Scientist: The target is a bacterial chorismate mutase, and the site is a mostly helical surface. The binder is a nanobody.

Target sequence: MASPEDCKSLQDVRREIDALDEEIIRLLGRRAGYVHAAARFKTSEEHVAAPDRQAAMMKVRRAWAEREGLSPDVIEDVYRRLVAYFIEREMREWQSPDRAR

Starting nanobody: EVQLVESGGRLVRTGGSLRLSCAASGSISSFDIIGWFRQAPGKEREVVALIFPVIDSIWHADFVKGRFTISRDNAKNTVYLQMNSLKPEDTAVYYCAALSLTRPGLYWGQGTQVTVSS

Predicted starting complex, target first:
């Protein structure tokens, strides 16, 4: 993967951005797998909220955003949407008949 | 601080209908999840129905599917649970609950009693 300074054209930059976005989406898919694996250890209420996990996770993500030179507020908003999506997905999968077997 | 206040619980006959309301002191669009739980005597609290405002999605537990419908009115900061075809097994205290992902735990209302008689 070329560094931003090594790009010779807008087309080069776009190619690198596309590659990064593909990797980000691949990693989110892997994250979904672990969220799903966690479901079997949870009670009904815990599927909706793990009491200390979401807030602690968000604080760490904000700190990571700052380290990378990104807005903590923007990254928090991204993760709020992402986490809501994964919880909703877990709730639908939790009720799948296949999961009980 | 957010406050959730449920209303509408009462005694109804089997087969009857009832609508529960949950009024929020703040905007319901600011929550990441909001919805209804219930707790029957001697049982654990269980999730009944949820709204996911950020992704514009709703979810209902299988045991109420086709009978209960969750909805919201953002202008009134109110979430509703329409309960139809009620059964004695639906007898419980119904709680409104909300989640903000920047704060641990769920915000809970005080609960409203629903009793379904034969």
């Amino acid at each position: 993967m070329a560094s931003p300074e090594d790009c010779k054209s807008l087309q080069d930059v776009r190619r690198e951005i596309d590659a990064l976005d593909e990797e980000i989406i691949r990693l989110l898919g892997r994250r979904a797998g672990y969220v799903h694996a966690a479901a079997r250890f949870k009670t009904s209420e815990e599927h909706v909220a793990a009491p200390d996990r979401q807030a602690a996770m968000m604080k760490v993500r904000r700190a990571w955003a700052e380290r990378e030179g990104l807005s903590p507020d923007v990254i928090e908003d991204v993760y709020r949407r992402l986490v809501a999506y994964f919880i909703e997905r877990e709730m639908r999968e939790w009720q799948s008949p296949d999961r009980a077997r | 601080e957010v406050q959730l206040v449920e209303s509408g619980g009462r005694l109804v006959r089997t087969g009857g209908s009832l609508r529960l309301s949950c009024a929020a002191s703040g905007s319901i669009s600011s929550f990441d999840i909001i919805g209804w739980f219930r707790q029957a005597p001697g049982k654990e609290r269980e999730v009944v129905a949820l709204i996911f405002p950020v992704i514009d999605s709703i979810w209902h537990a299988d045991f109420v599917k086709g009978r209960f419908t969750i909805s919201r009115d953002n202008a009134k900061n109110t979430v509703y649970l329409q309960m139809n075809s009620l059964k004695p097994e639906d007898t419980a205290v119904y709680y409104c609950a909300a989640l903000s992902l920047t704060r641990p735990g769920l915000y809970w209302g005080q609960g409203t009693q629903v009793t379904v008689s034969s």

How do they meet?

Colleague: Every structure and binding effect here is computed, with no experimental test. Numbering runs sequentially along each chain, without an antibody scheme. CDR1 meets target Arg80, CDR2 lies along the target helix from Arg81 to Gln95, and CDR3 reaches target Ala49, Gln54 and Glu76. The framework helps cover target Val48 and Met91.

Scientist: What do F52N and V54D do in CDR2?

Colleague: The modelled interaction gets much weaker, so the start remains the working design. Phe52 lay against target Ala84, Ile87 and Glu88, and Val54 against Arg81. The variant has no reliable placement; its polar side chains may cover this helix poorly.

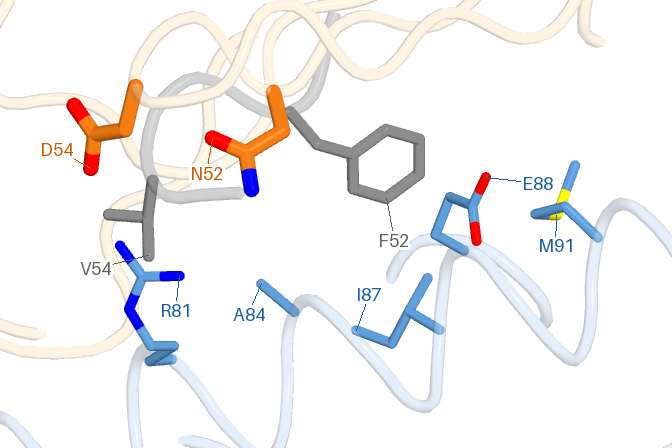
F52N and V54D overlaid on the earlier pose near target Arg81, Ile87 and Glu88, with old side chains gray, new ones orange and target residues blue. Here and below, any dashes link polar atoms that lie close in one sampled model; a bond that most other predictions lack is treated as absent in the text.

Scientist: And S30D with L106D?

Colleague: They greatly weaken the predicted interaction and are dropped. Ser30's backbone hydrogen-bonded to target Arg80, while Leu106 touched target Glu45 and Ala49. Without a dependable pose, neither aspartate can be singled out.

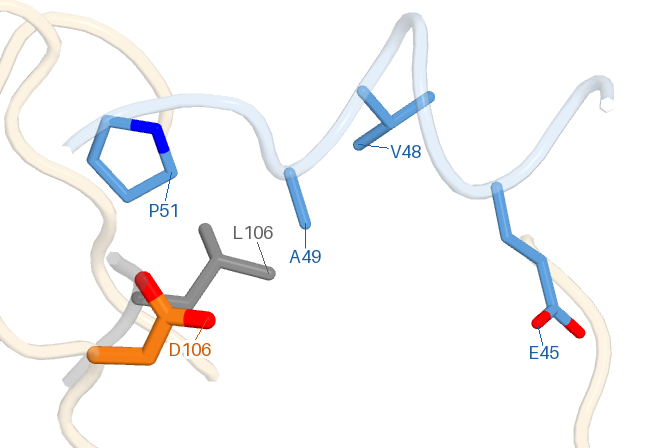
L106D beside target Glu45, Val48, Ala49 and Pro51.

Scientist: What about V54P with P104G?

Colleague: The modelled interaction gets stronger, and this becomes the working design. Val54 touched and hydrogen-bonded to target Arg81; proline spreads across Arg80, Arg81 and Ala84. Pro104 rested on target Asp52 and Ala55, whereas glycine only grazes Ala55. The backbones of binder Ser29 and Phe31 also gain hydrogen bonds to target Arg80. Proline may steady CDR2 while glycine relaxes CDR3, but their contributions aren't separated.

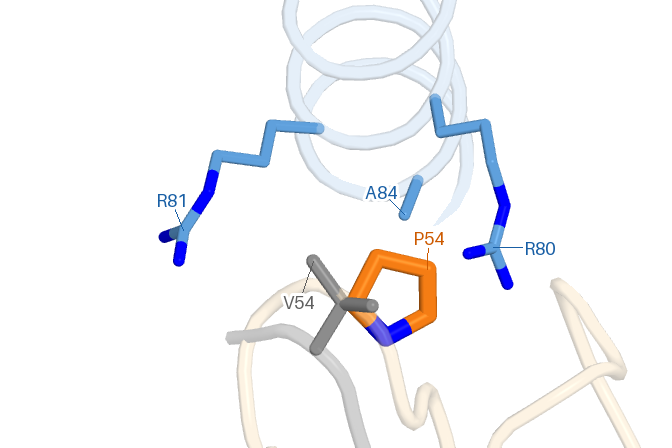
V54P with target Arg80, Arg81 and Ala84.

Scientist: Suppose I33A comes with P54V?

Colleague: That design has a weaker predicted interaction and is set aside. Ile33 spanned target Val48 and Ile87, which alanine seems too short to reach. Val54 hydrogen-bonds through its backbone to target Arg81 but gives up proline's contact with Arg80 and Ala84. Either loss could matter.

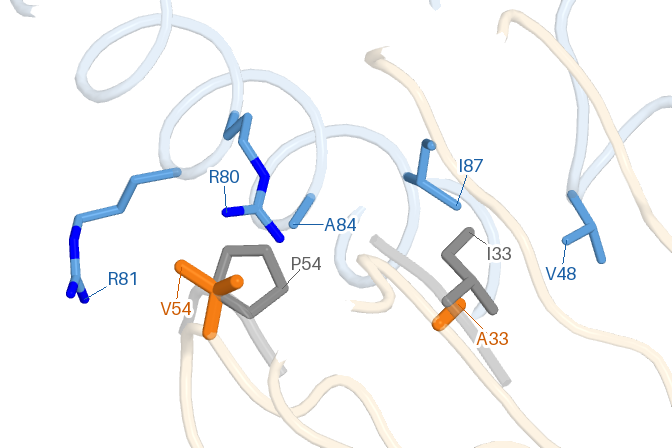
P54V and I33A among target Val48, Arg80, Arg81, Ala84 and Ile87.

Scientist: How do L99Y and L106E fare in CDR3?

Colleague: Together they strengthen the modelled interaction, and both are carried forward. In the working design Leu99 touched target Gln54; the broader tyrosine covers Val48, Ala49 and Pro51, a nonpolar patch suited to a ring. Position 106 trades contact with target Ala49 for a like charge near Glu45, normally a cost. However, the binder's Arg45 gains a salt bridge to that glutamate, so the gains may outweigh the repulsion.

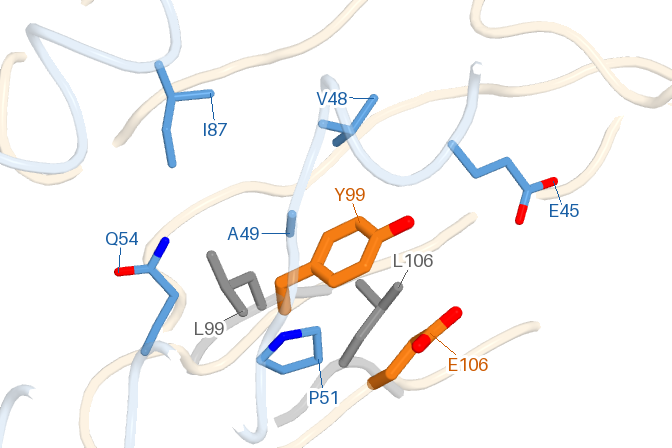
L99Y and L106E near target Glu45, Val48, Ala49 and Pro51.

Scientist: What follows from I33W and Y99Q?

Colleague: A weaker interaction is predicted, so neither stays. Trp33 keeps contact with target Val48 and hydrogen-bonds to its backbone, but loses isoleucine's reach to Ile87. Gln99 merely brushes the patch tyrosine covered. New hydrogen bonding apparently doesn't repay the lost packing.

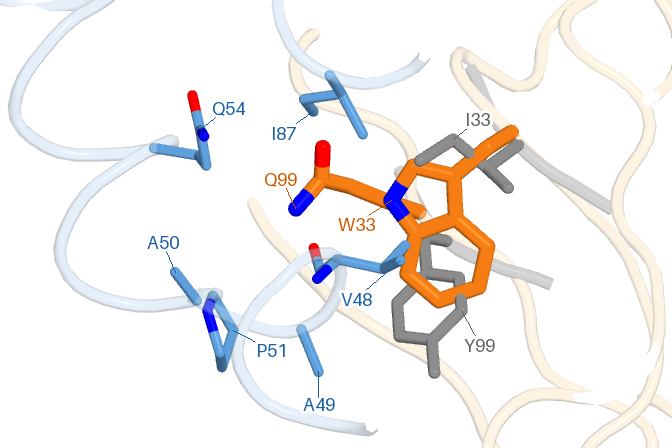
Y99Q and I33W with target Val48, Ala49, Pro51 and Ile87.

Scientist: And F31Q plus P54E?

Colleague: The modelled interaction becomes far weaker, and the working design stands. Phe31's backbone bonded to target Arg80, and Pro54 sat against Arg80, Arg81 and Ala84. Glutamate might look suited to those arginines, but no trustworthy pose emerges. Losing proline's rigidity or phenylalanine's bulk could unsettle the loops.

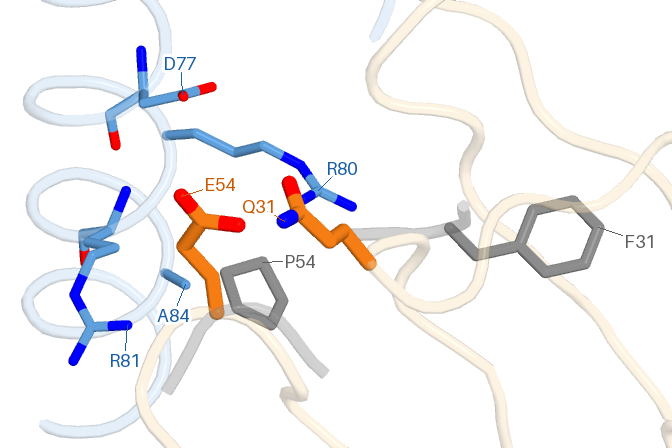
P54E and F31Q laid onto the earlier pose near target Asp77, Arg80 and Arg81.

Scientist: What happens with S30W and W59Q?

Colleague: They make the predicted interaction much weaker and aren't kept. Trp30 scarcely reaches target Arg80, where serine made a backbone hydrogen bond. Trp59 lay across target Met91, Arg92 and Gln95; the smaller glutamine exchanges Gln95 for Glu88. Binder Val47 also loses target Trp94, and binder Ile58 its bond to Arg92, suggesting that this end of the interface loosens.

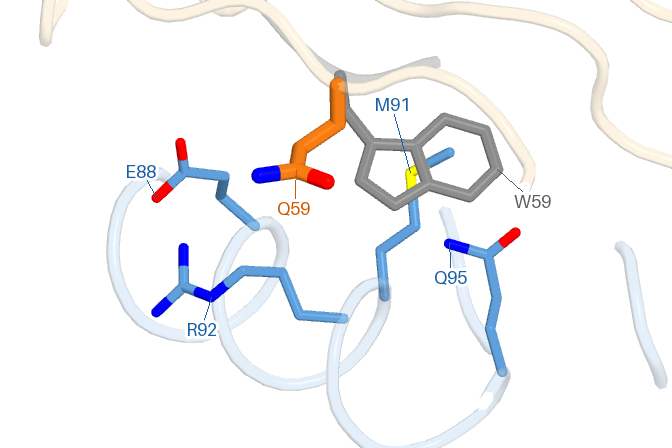
W59Q beside target Glu88, Met91, Arg92 and Gln95.

Scientist: How about F52L and I58Y?

Colleague: The interaction weakens sharply in the model, so both are discarded. Phe52 contacted target Ile87 and Glu88, and Ile58's backbone bonded to target Arg92. Leucine keeps the hydrophobic character without the flat ring, but the variant's placement is too uncertain to show whether that matters.

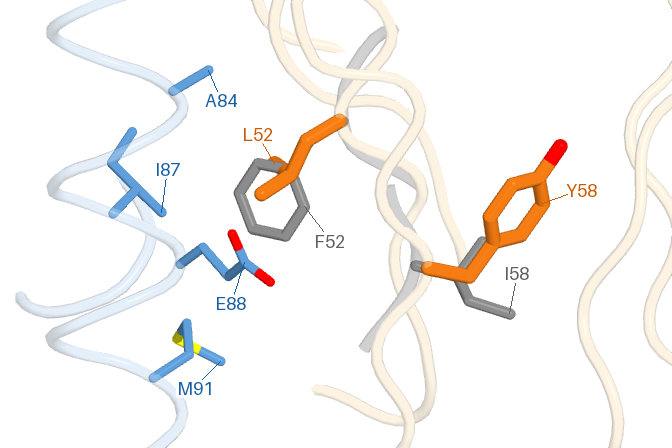
F52L and I58Y with target Ala84, Ile87, Glu88 and Met91.

Scientist: What do G104W and E106Y give?

Colleague: A far weaker modelled interaction, leaving the working design unchanged. Gly104 skimmed target Pro51 and Ala55, and Glu106 sat near target Glu45. No convincing pose is found despite removing the like charge; perhaps the large rings crowd CDR3.

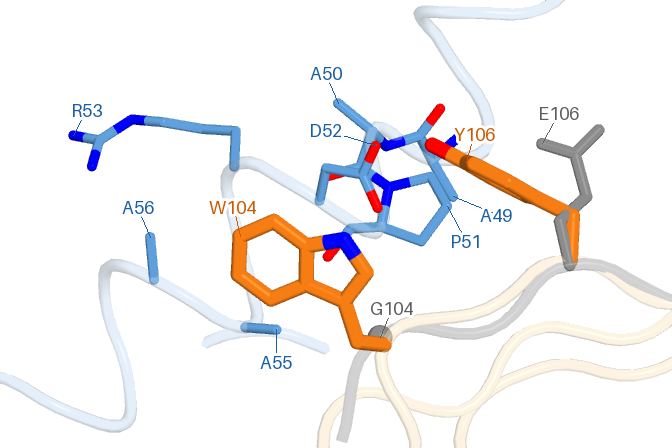
G104W and E106Y superimposed on the earlier pose near target Ala49, Pro51, Asp52 and Ala55.

Scientist: And if E106Y is paired with F52R?

Colleague: The predicted interaction is again much weaker, and the pair is dropped. Arg52 forms a salt bridge with target Glu88 and touches Ala84, but loses phenylalanine's contact with Ile87. The nanobody sits differently, with position 106 moving from near target Glu45 onto Met91. A new salt bridge need not improve the whole interface.

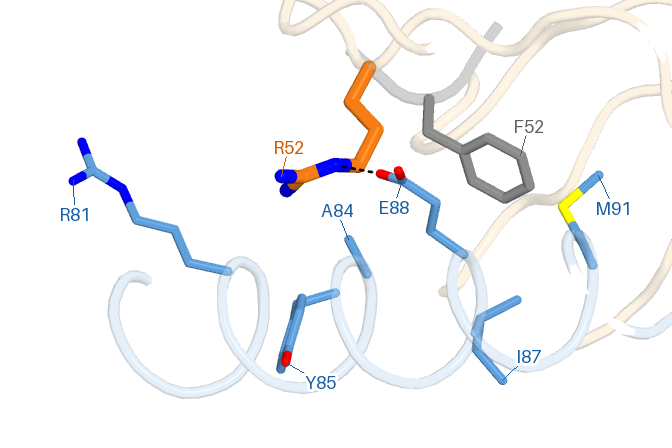
F52R among target Ala84, Ile87, Glu88 and Met91.

Scientist: What about L101E with G105M?

Colleague: These weaken the modelled interaction greatly and are left out. Leu101 nestled against target Pro51 and Gln54, with a backbone-to-backbone hydrogen bond to Ala55, while Gly105 grazed target Pro51. Added charge or bulk could disrupt that fit, though the variant can't be placed reliably.

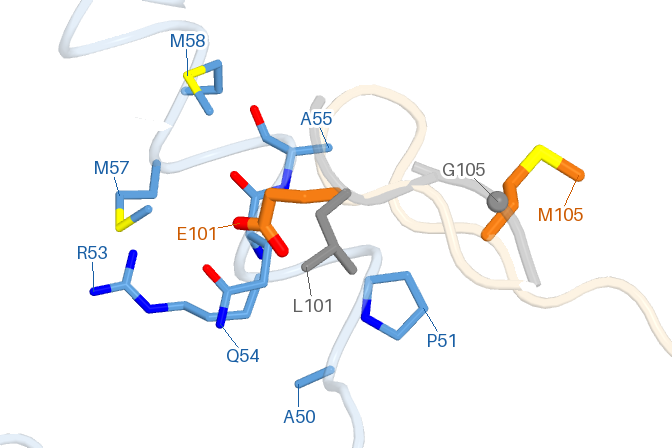
L101E and G105M overlaid on the earlier pose near target Pro51, Gln54 and Ala55.

Scientist: And F52Y with G105F?

Colleague: Much weaker, by prediction, so the working design holds. No credible pose shows what replaces Phe52's contacts with target Ile87 and Glu88, or Gly105's light touch on Pro51. Tyrosine adds only a hydroxyl, but the accompanying loss of a flexible glycine could equally be responsible.

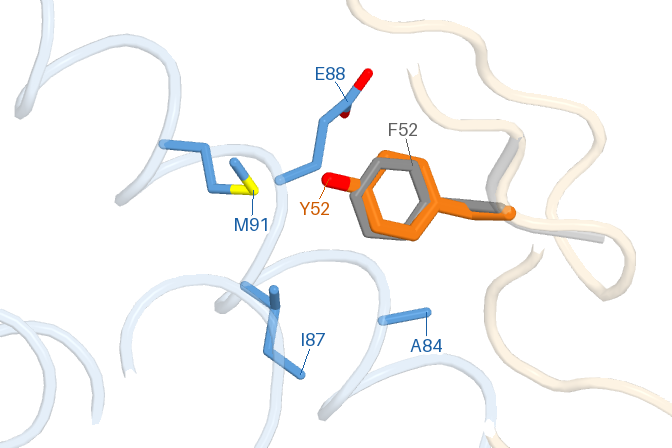
F52Y laid onto the earlier pose beside target Ala84, Ile87 and Glu88.

Scientist: How does the design with I58T and Y99L do?

Colleague: Its modelled interaction is far weaker, and it isn't adopted. Ile58 offered a backbone bond to target Arg92, and Tyr99 covered target Val48, Ala49 and Pro51. Losing the ring is a plausible cost, but the pose is unresolved, and earlier designs docked with leucine there.

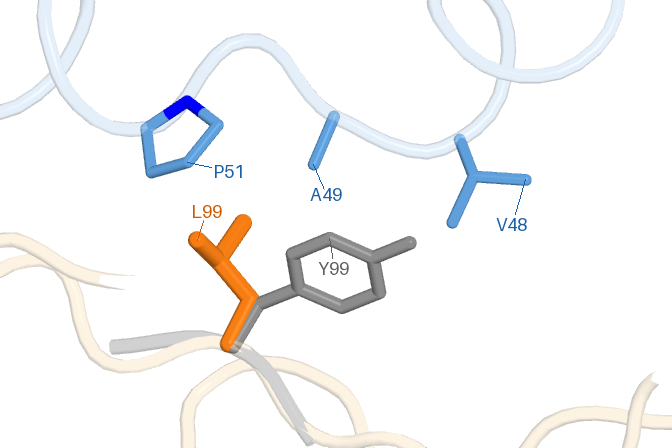
Y99L superimposed on the earlier pose by target Val48, Ala49 and Pro51.

Scientist: What comes of I55L and Y99F?

Colleague: The predicted interaction gets weaker, so neither is retained. Leu55 keeps target Ala84, Tyr85 and Glu88 but loses isoleucine's contact with Arg81, against which binder Pro54 also stops packing. Phe99 keeps target Val48 and Ala49 but loses Pro51. Even branching or a hydroxyl may matter here.

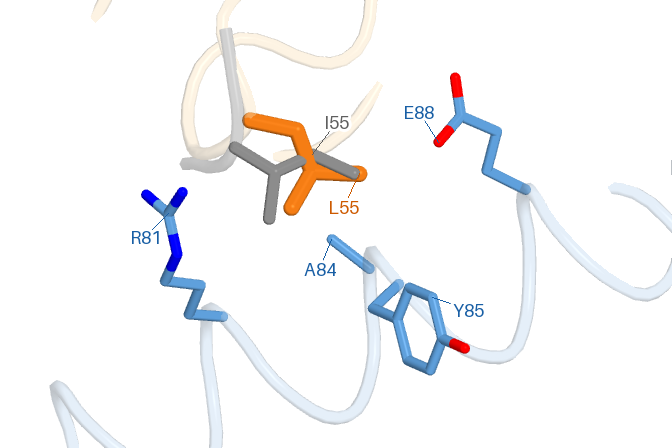
I55L with target Arg81, Ala84, Tyr85 and Glu88.

Scientist: And S100N with T102V?

Colleague: The modelled interaction grows stronger, making this the working design. Asn100, like serine, only brushes target Pro51. Val102 keeps threonine's contacts with target Glu76 and Arg80 and adds Met58. Swapping a hydroxyl for a methyl plausibly suits that methionine, although the edits aren't tried separately.

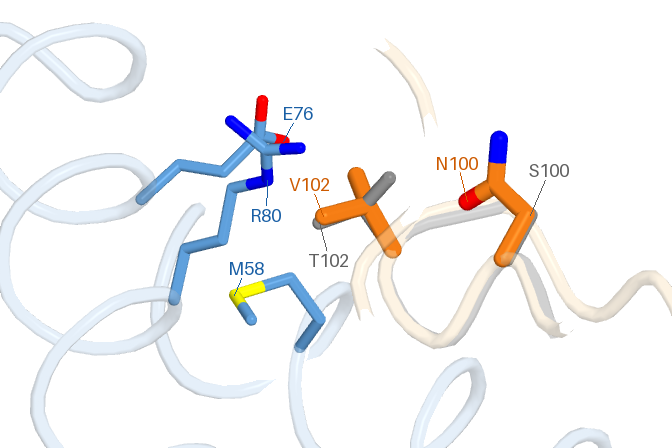
T102V and S100N with target Met58, Glu76 and Arg80.

Scientist: What do Y99L and E106W do?

Colleague: They leave the predicted interaction much weaker and are rejected. Leu99 retains only target Pro51, while Trp106, replacing the charge near target Glu45, takes over Val48, Ala49 and Pro51. Binder Ser29 loses its bond to target Arg80, and binder Val102 loses Met58. Covering the same patch from another position seems to disturb contacts elsewhere.

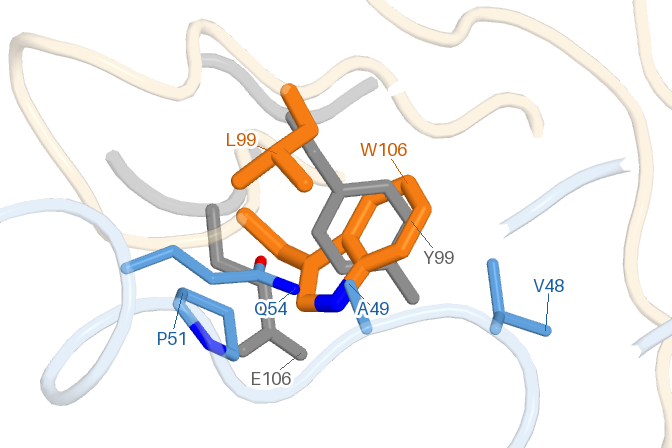
Y99L and E106W near target Val48, Ala49, Pro51 and Gln54.

Scientist: Which design comes out best overall?

Colleague: The one carrying V54P, L99Y, S100N, T102V, P104G and L106E. Its modelled interaction is much stronger than the start's, and its interface is confidently predicted.

Final sequence: EVQLVESGGRLVRTGGSLRLSCAASGSISSFDIIGWFRQAPGKEREVVALIFPPIDSIWHADFVKGRFTISRDNAKNTVYLQMNSLKPEDTAVYYCAAYNLVRGGEYWGQGTQVTVSS

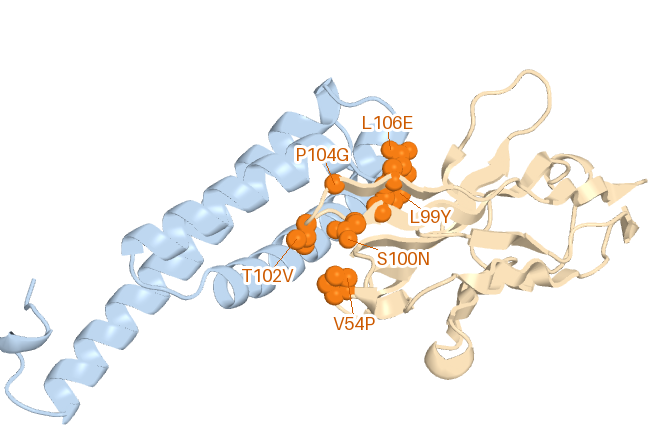
The whole final complex, with the target pale blue, the binder pale orange and side chains that differ from the start as orange spheres.

Scientist: So what does this target want from a binder?

Colleague: The predictions favor closely fitted nonpolar side chains bordered by polar anchors. Binder Ile33 spans target Val48 and Ile87, while binder Val47 and Leu50 cover Val48 and Met91. Along the target helix from Arg80 to Gln95, the favored binder residues are aromatic Phe52 and Trp59, compact Pro54 and branched Ile55. In CDR3 they are Tyr99 over target Val48, Ala49 and Pro51, hydrophobic Leu101 and Val102, and glycines at 104 and 105.

For anchors, target Arg80 takes hydrogen bonds from the CDR1 backbone and a salt bridge from binder Asp32. Target Arg92 and Gln95 also bond to the binder's backbone, and target Glu45 and Glu76 pair with binder Arg45 and Arg103, respectively.

Because the edits come in pairs, rules for single positions are tentative. Still, the predictions disfavor designs that replace Phe52 or Tyr99, shrink or enlarge Ile33, put acids at 54 or 101, or bring bulky side chains into 104 through 106, even when that removes a like charge.